Minibinder swaps against a Bacteroidales Lin1244/Lin1753 domain-containing protein

A cysteine sat on the helical side of the binding site in this Lin1244/Lin1753 domain-containing protein from Bacteroidales, with strands and loops forming the rest of the site. The binder was a helical protein of 92 residues. All structures and outcomes here are computational predictions, and none comes from an assay.

Target sequence: MKKDAFYFPHDSNAKDDPKCVLLIDQLGCEGYGIYWILIEILREQPEYSYPIALLPSLAKRYGTTAKKFEDVIFKYCLFKIVDTSKGKYFYSNSLIDHICNQRNRLK

Starting binder: SSFREILFFLLKMLKQGGDAKTVLAILLLRLDVREIKKGLKVIVKHVKKTGNDEDKRELRRAFDEVLEELKDDYSDEEKREIRNTFYSALNQ

Structure prediction before any mutation:
């Protein structure tokens, strides 16, 4: 595959992470799909973070419930929360680590 | 977003138990060298004021690791300026 360096399964962070294994076990493919949606959204943000308050709109866009998004964010230790004057934001240490590793590998 | 907004967000992350490597990575990924140097001074000063020796060692380790991972984003002169700024602030 010409995009081997961009292929997510080779980075082992998500599929081999015990927290992702638990997520998949309890919430199935939908839960894991929500995880990837959240990671893609975070990647596009200036601080790699996103407001909790916007989850209802995201859930509506993807045809699911805010509750399911919240479960993925809060129940599996996959995301961290930071309180700001504008409300609560979430972010992922694993995403940022992946971005740094990706830049180092793609010379 | 502006330099001040990103920096305040990063300080909020640190104050709330955020990982030093994550904070430094966002700083280096999102800001230009001039802003990185300003941000490093603020972040190092905060950790020196509020943290213990272990926190300082963690910050140093995180900085070295992140700069190595992102080294191709900067010229040799820029890397030297970033390193000098960080270590000067840490050792004062």
């Amino acid at each position: 595959m010409k995009k081997d360096a961009f292929y997510f399964p080779h980075d082992s962070n998500a599929k081999d992470d015990p927290k992702c294994v638990l997520l998949i076990d309890q919430l199935g493919c939908e839960g894991y799909g929500i995880y990837w949606i959240l990671i893609e959204i975070l990647r596009e943000q200036p601080e790699y973070s996103y407001p909790i308050a916007l989850l209802p709109s995201l859930a509506k866009r993807y045809g699911t419930t805010a509750k399911k998004f919240e479960d993925v964010i809060f129940k599996y230790c996959l995301f961290k929360i930071v309180d700001t004057s504008k409300g609560k934001y979430f972010y992922s240490n694993s995403l940022i680590d992946h971005i740094c590793n990706q830049r180092n590998r793609l010379k | 977003s502006s330099f001040r907004e990103i920096l305040f967000f990063l300080l909020k992350m640190l104050k709330q138990g955020g990982d030093a490597k994550t904070v430094l990575a966002i700083l280096l990924l999102r800001l230009d060298v001039r802003e990185i140097k300003k941000g490093l001074k603020v972040i190092v000063k905060h950790v020196k004021k509020t943290g213990n020796d272990e926190d300082k060692r963690e910050l140093r380790r995180a900085f070295d690791e992140v700069l190595e991972e992102l080294k191709d984003d900067y010229s040799d002169e820029e890397k030297r300026e970033i390193r000098n700024t960080f270590y000067s602030a840490l050792n004062q």

The binder's helix 1 lay across the target's Glu47 loop and the strands bearing Val82, Tyr89 and Tyr91. Helices 2 and 4 met the target helix carrying Asp97, Cys100 and Arg103. Each candidate was built from the reference, the best design up to that point, and compared with it. Swaps are always in the binder, and their contact partners are in the target.

The first candidate combined Lys21Tyr in helix 2 with Asp73Lys in helix 4. Lys21 had grazed the target's Asp97, and Asp73 had formed a salt bridge with Arg103. Computed binding went down sharply. The tyrosine hydrogen-bonded to Asp97 and packed against it and Cys100, but Lys73 found no steady partner. Replacing an acid with a base near an arginine may have cost more than the tyrosine offered.

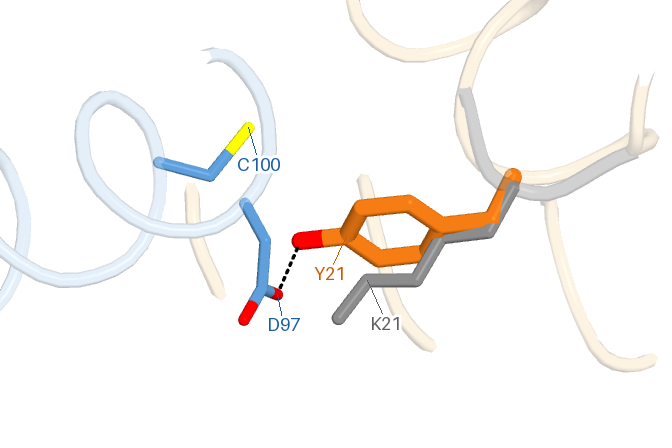
Lys21Tyr beside target Asp97 and Cys100, with the old side chain gray, the new one orange and target residues blue. The close-ups each come from a single predicted structure, whose polar contacts are dashed; the text goes by what most predictions agree on, which may be fewer bonds.

Gln16Ser in helix 1 came with Ala25Gln in helix 2. Gln16 had rested on the target's Val82 and Asp83, bonding to the Asp83 backbone, while Ala25 hardly reached Ile96 and Cys100. The pair was predicted to be beneficial and became the reference. Serine kept the Val82 contact and the backbone bond. Gln25 packed on Ile96 and Cys100 and hydrogen-bonded to Asp97, so it plausibly filled space that alanine had left empty, though neither swap was tried alone.

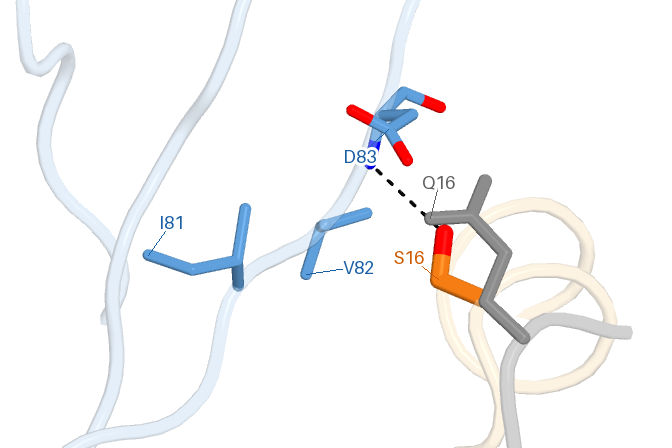
Gln16Ser with target Ile81, Val82 and Asp83.

Next came Lys12Asn and Asp19Glu. Lys12, in helix 1, had leaned on the target's Thr84, and Asp19, in the following loop, had hydrogen-bonded to Asn93. The predicted effect was positive, and both swaps were carried forward. Asn12 stayed on Thr84 while Glu19 only brushed Asn93, so the contacts do not explain the gain.

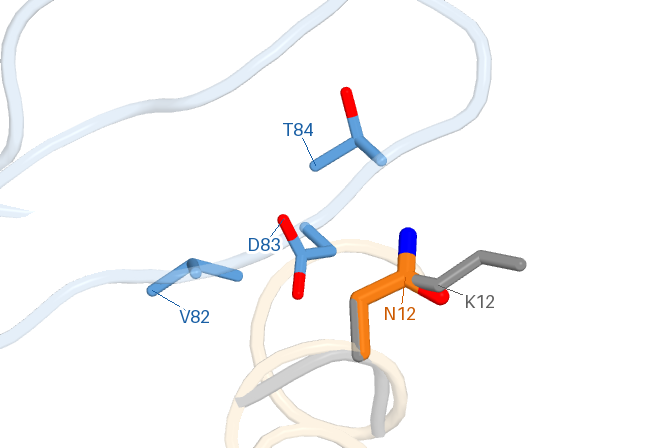
Lys12Asn with target Val82, Asp83 and Thr84.

Phe9Leu was paired with Lys21Gln. Phe9, in helix 1, had packed among the target's Glu47, Ser49, Val82, Thr84 and Tyr89, whereas Lys21 only skimmed Asp97. This candidate was inferior by the score. Leucine lost Thr84, which the binder's Phe8 picked up, and Gln21 remained marginal. Leucine may have filled this broad patch less well than a ring, and removing a positive charge near Asp97 could also have mattered.

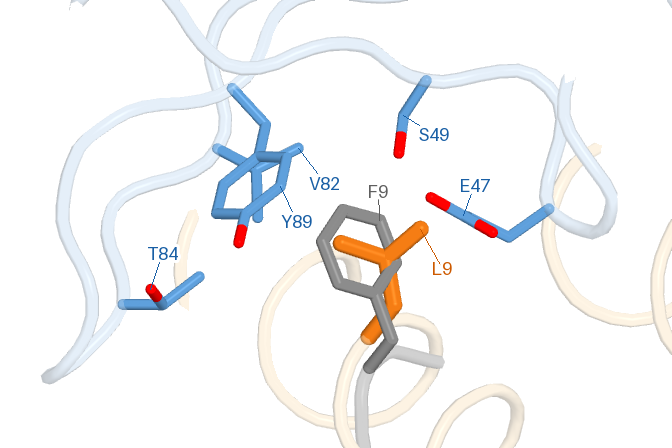
Phe9Leu with target Glu47, Ser49, Val82, Thr84 and Tyr89.

Met13Phe, Thr22Ala and Leu70Pro altered helices 1, 2 and 4. Met13 had lain against the target's Val82 and Tyr91, Thr22 had touched Tyr91 and bonded to Asn93, and Leu70 had covered Cys100. The set was predicted to be strongly deleterious, and the complex could not be modelled with confidence. Proline tends to break helices, alanine lacks threonine's hydroxyl, and phenylalanine is stiffer than methionine, so any of them could have contributed.

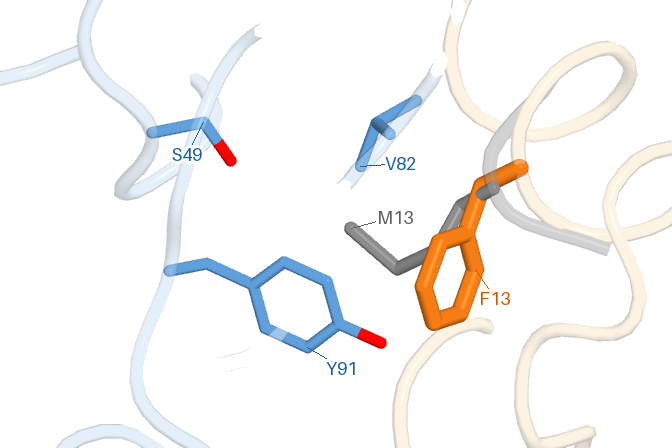
Met13Phe, laid onto the earlier design's pose, with target Ser49, Val82 and Tyr91.

Another candidate carried Gly18Ala and Leu70Val. The loop glycine had been at the fringe of the target's Tyr91, and Leu70 had sat on Cys100. These swaps were predicted to diminish binding. Ala18 still made little contact, and Val70 only grazed Cys100 and Asn104. Valine was probably too short to replace leucine's packing, although the loop may also have preferred glycine's flexibility.

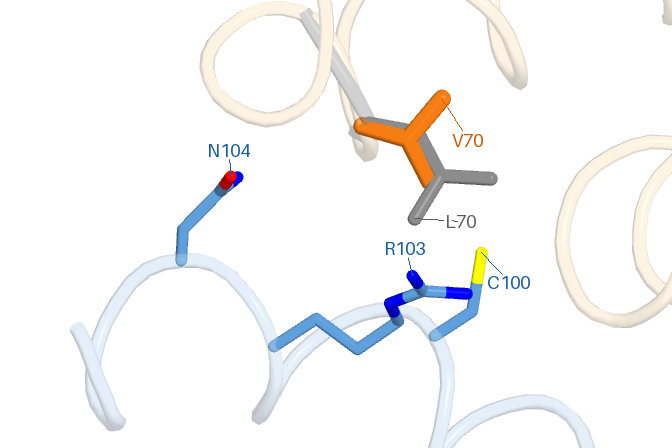
Leu70Val with target Cys100, Arg103 and Asn104.

Gly18Asp, Glu19Leu and Leu70Phe followed. The two loop residues had lightly touched the target's Tyr91 and Asn93, respectively, and Leu70 had packed on Cys100. Computed binding fell a long way. Asp18 bonded to Tyr91 and Phe70 reached Cys100 and Arg103, but Leu19 had no steady partner, and the binder's Ile6, Ser16 and Leu29 lost packing on Glu47, Val82 and Arg103, in that order. Such scattered losses suggest that the larger side chains shifted the binder's fit.

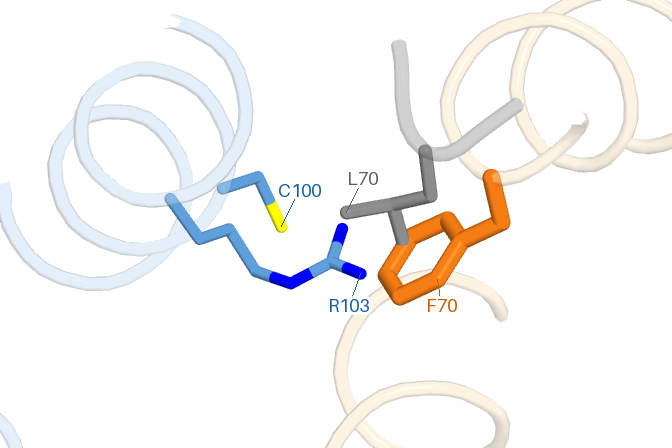
Leu70Phe with target Cys100 and Arg103.

Lys21Gln returned alongside Arg30Val and Asp72Glu. Lys21 had been near the target's Asp97. Arg30, in helix 2, had packed on Pro46 and Tyr48 and bonded to the Pro46 backbone, while Asp72, in helix 4, had lain against Lys107. The predicted effect was strongly negative, with no reliable placement of the binder. Glutamate preserved the charge and Gln21 had allowed docking before, which casts suspicion on valine, a short residue that favors helices poorly.

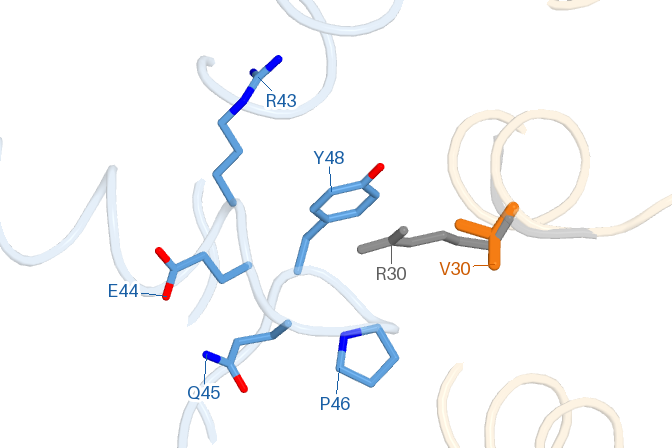
Arg30Val, laid onto the earlier design's pose, with target Gln45, Pro46 and Tyr48.

Asn12Trp, Glu19Thr and Leu70Tyr replaced residues that had touched the target's Thr84, Asn93 (faintly) and Cys100, respectively. The candidate was far inferior by the score, and its docking was uncertain. Two large rings may have crowded the interface, but there were no dependable contacts to confirm this.

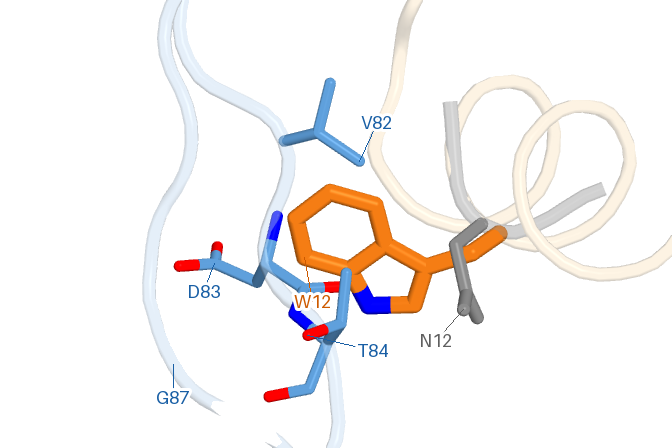
Asn12Trp, laid onto the earlier design's pose, with target Val82, Asp83, Thr84 and Gly87.

Glu5Leu, Leu29Val and Leu70Arg were tried together. Glu5, in helix 1, had skimmed the target's Glu47. Leu29, in helix 2, had nestled among Tyr48, Ile99, Cys100 and Arg103, and Leu70 had shared Cys100. Computed binding went down. Leu5 met Pro46, and Arg70 packed on Cys100 and bonded to its backbone, but Val29 lost Ile99 and Arg103. Thinner packing at position 29 is a likely cause, as is a new positive charge near the target's Arg103.

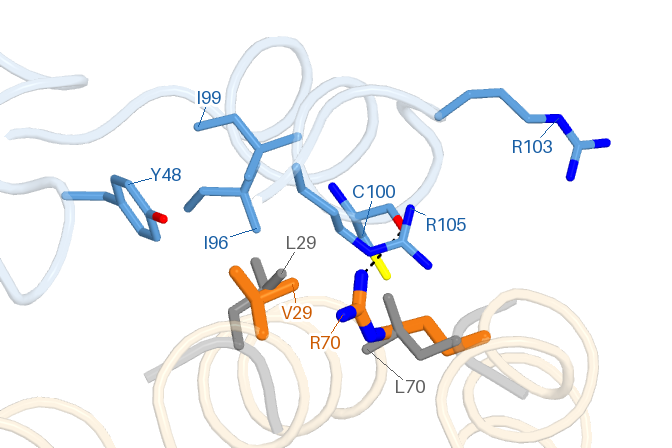
Leu29Val and Leu70Arg with target Tyr48, Ile99, Cys100 and Arg103.

Gly18Tyr was combined with Gln25Val. Gly18 had scarcely met the target's Tyr91, while Gln25 had packed on Ile96 and Cys100 and bonded to Asp97. The swaps were predicted to diminish binding greatly, and no trustworthy complex emerged. Valine could not have made glutamine's side-chain hydrogen bond, and tyrosine may have strained the loop.

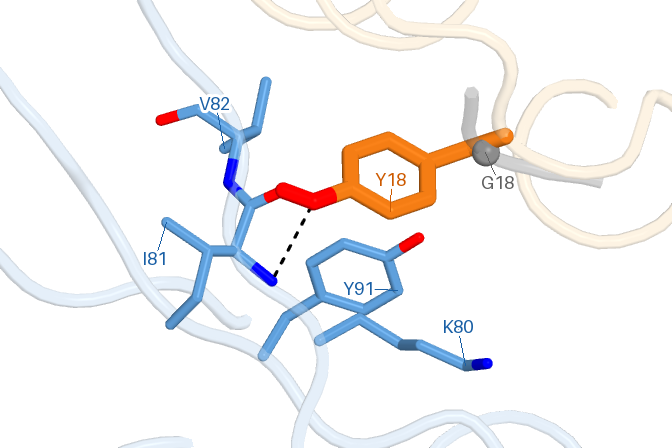
Gly18Tyr with target Lys80, Ile81, Val82 and Tyr91.

Arg4Pro and Ile6Met in helix 1 came with Glu69Gln in helix 4. Arg4 had lacked a steady partner, Ile6 had rested on the target's Glu47, and Glu69 had sat close to the like-charged Asp97. The set was predicted to boost binding and became the reference. Pro4 stayed out of the interface, and Met6 spanned Pro46 and Glu47. Gln69 hydrogen-bonded to Asp97 and Asn101, packed on Cys100 and made a backbone bond with Asn104, while the binder's Lys21 gained a salt bridge to Asp97. Trading repulsion for hydrogen bonds is an attractive explanation, though that swap was not isolated.

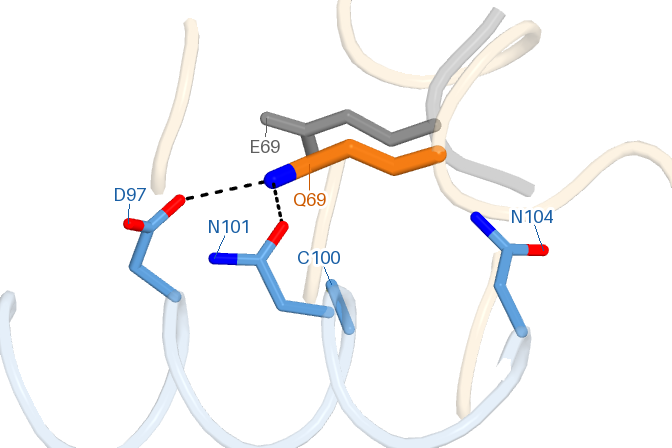
Glu69Gln with target Asp97, Cys100, Asn101 and Asn104.

Phe9Leu was then joined by Met13Leu. Phe9 had bridged the target's Glu47 loop and strands, with Met13 beside it on Val82 and Tyr91. This pair was predicted to be highly deleterious. Leu9 kept only Glu47 and Leu13 only Val82, and the binder's Ser1 and Arg30 lost hydrogen bonds to Glu47 and Tyr48. Two shorter side chains apparently left helix 1 poorly seated.

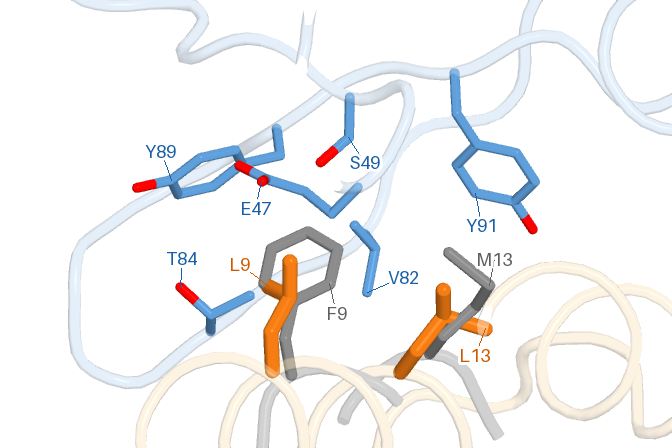
Phe9Leu and Met13Leu with target Glu47, Ser49, Val82, Thr84, Tyr89 and Tyr91.

A further candidate held Thr22Val, Gln69Tyr and Leu70Ser. Thr22 had touched the target's Tyr91 and bonded to Asn93, Gln69 had bonded to Asp97 and Asn101, and Leu70 had packed on Cys100 and Arg103. Computed binding dropped steeply. Val22 packed without the hydrogen bond, Tyr69 retained only the backbone bond with Asn104, and Ser70 just brushed Asn104. Losing polar partners and cover over Cys100 together probably accounts for the fall.

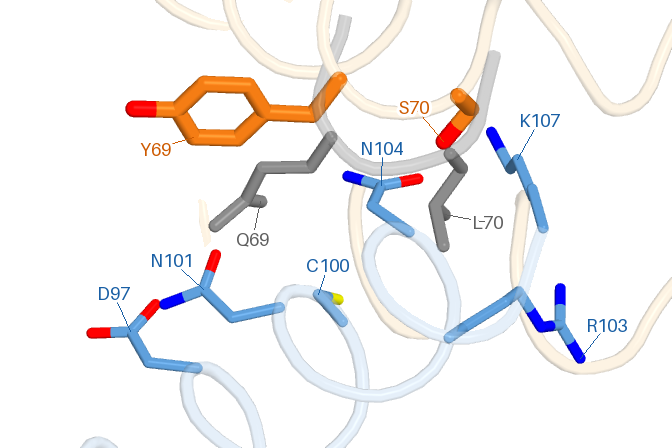
Gln69Tyr and Leu70Ser with target Asp97, Cys100, Asn101, Arg103 and Asn104.

Phe9Gln, Arg30Tyr and Asp72Trp came next. Phe9 had filled its patch around the target's Val82, Arg30 had packed on and bonded to Pro46 and Tyr48, and Asp72 had formed a salt bridge with Lys107. The predicted effect was large and negative. Gln9 reached only Val82 and Thr84, Tyr30 lay on Pro46 and Glu47 without hydrogen bonds, and Trp72 bonded to Asn104 and packed on Lys107. As in both Leu9 candidates, the missing ring at position 9 was a plausible liability.

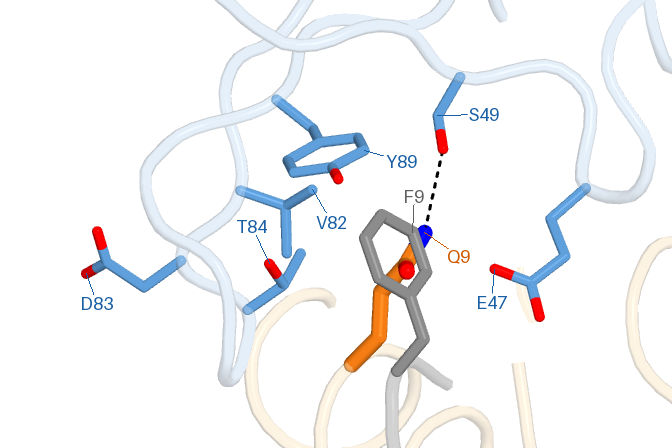
Phe9Gln with target Glu47, Ser49, Val82, Thr84 and Tyr89.

Met6Gln, Arg30Met and Asp72Asn removed, respectively, packing on the target's Pro46 and Glu47, a group bonded to Pro46 and Tyr48, and the charge paired with Lys107. The combination was predicted to be neutral, and the reference stood. Gln6 grazed Glu47, Met30 packed on it, and Asn72 touched Lys107 and bonded to the Asn104 backbone. Arginine's bonds and the salt bridge thus seemed dispensable, or were offset by new packing such as the binder's Ile26 on Tyr48.

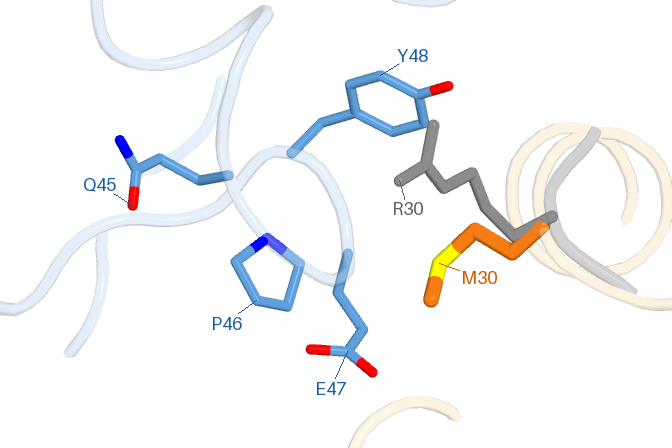
Arg30Met with target Gln45, Pro46, Glu47 and Tyr48.

Met6Ser, Lys38Arg and Asp72Gly were also combined. Met6 had covered the target's Pro46 and Glu47, Lys38 in helix 3 had made no lasting contact, and Asp72 had paired with Lys107. Computed binding was essentially unchanged, so the swaps were not kept. Ser6 hydrogen-bonded to Glu47, Arg38 stayed clear, and Gly72 hardly met Lys107. Positions 6 and 72 again looked tolerant.

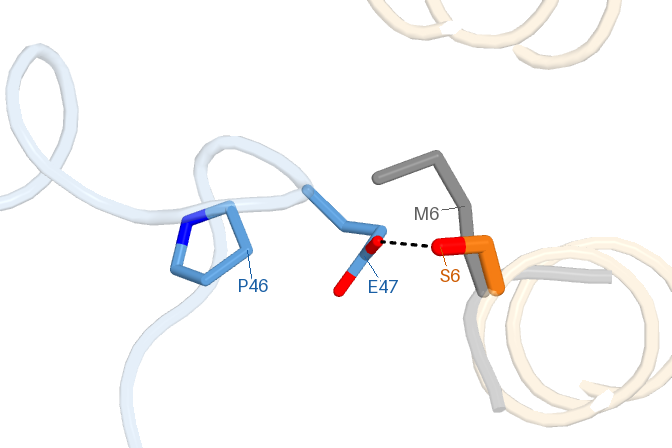
Met6Ser with target Pro46 and Glu47.

The best design carried Arg4Pro, Ile6Met, Lys12Asn, Gln16Ser, Asp19Glu, Ala25Gln and Glu69Gln. It was far superior to the start by the score, with a confidently predicted interface.

Final binder: SSFPEMLFFLLNMLKSGGEAKTVLQILLLRLDVREIKKGLKVIVKHVKKTGNDEDKRELRRAFDEVLEQLKDDYSDEEKREIRNTFYSALNQ

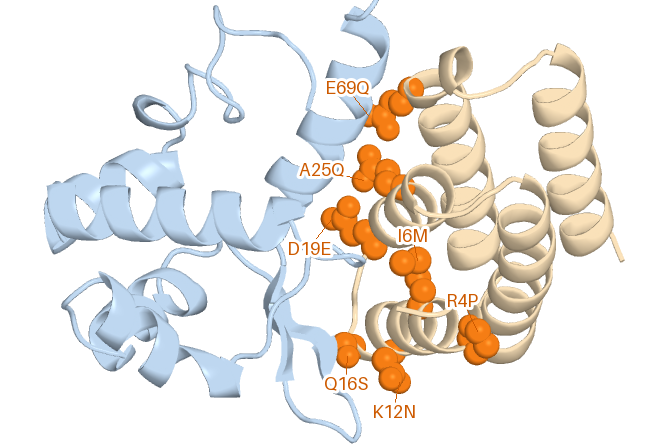
The whole final complex, with the target pale blue, the binder pale orange and side chains that differ from the start as orange spheres.

Because the swaps came in groups, preferences at single positions are inferences. On the target's strands, the predictions favored an aromatic ring at binder position 9, methionine at 13 against Val82 and Tyr91, and threonine at 22 bonded to Asn93. Around the target's Cys100 they favored leucines at binder positions 29 and 70, and every replacement of either, smaller or larger, came in an inferior candidate. The target's Asp97 was best met by neutral hydrogen-bond donors, Gln25 and Gln69, together with Lys21, and its Arg103 by an acid at position 73. Binder positions 6 and 72 were permissive, and position 30 accepted methionine. The predictions argued against like charges near the target's Asp97 or Arg103, shortening the binder's main hydrophobic side chains, and replacing its loop residue Gly18.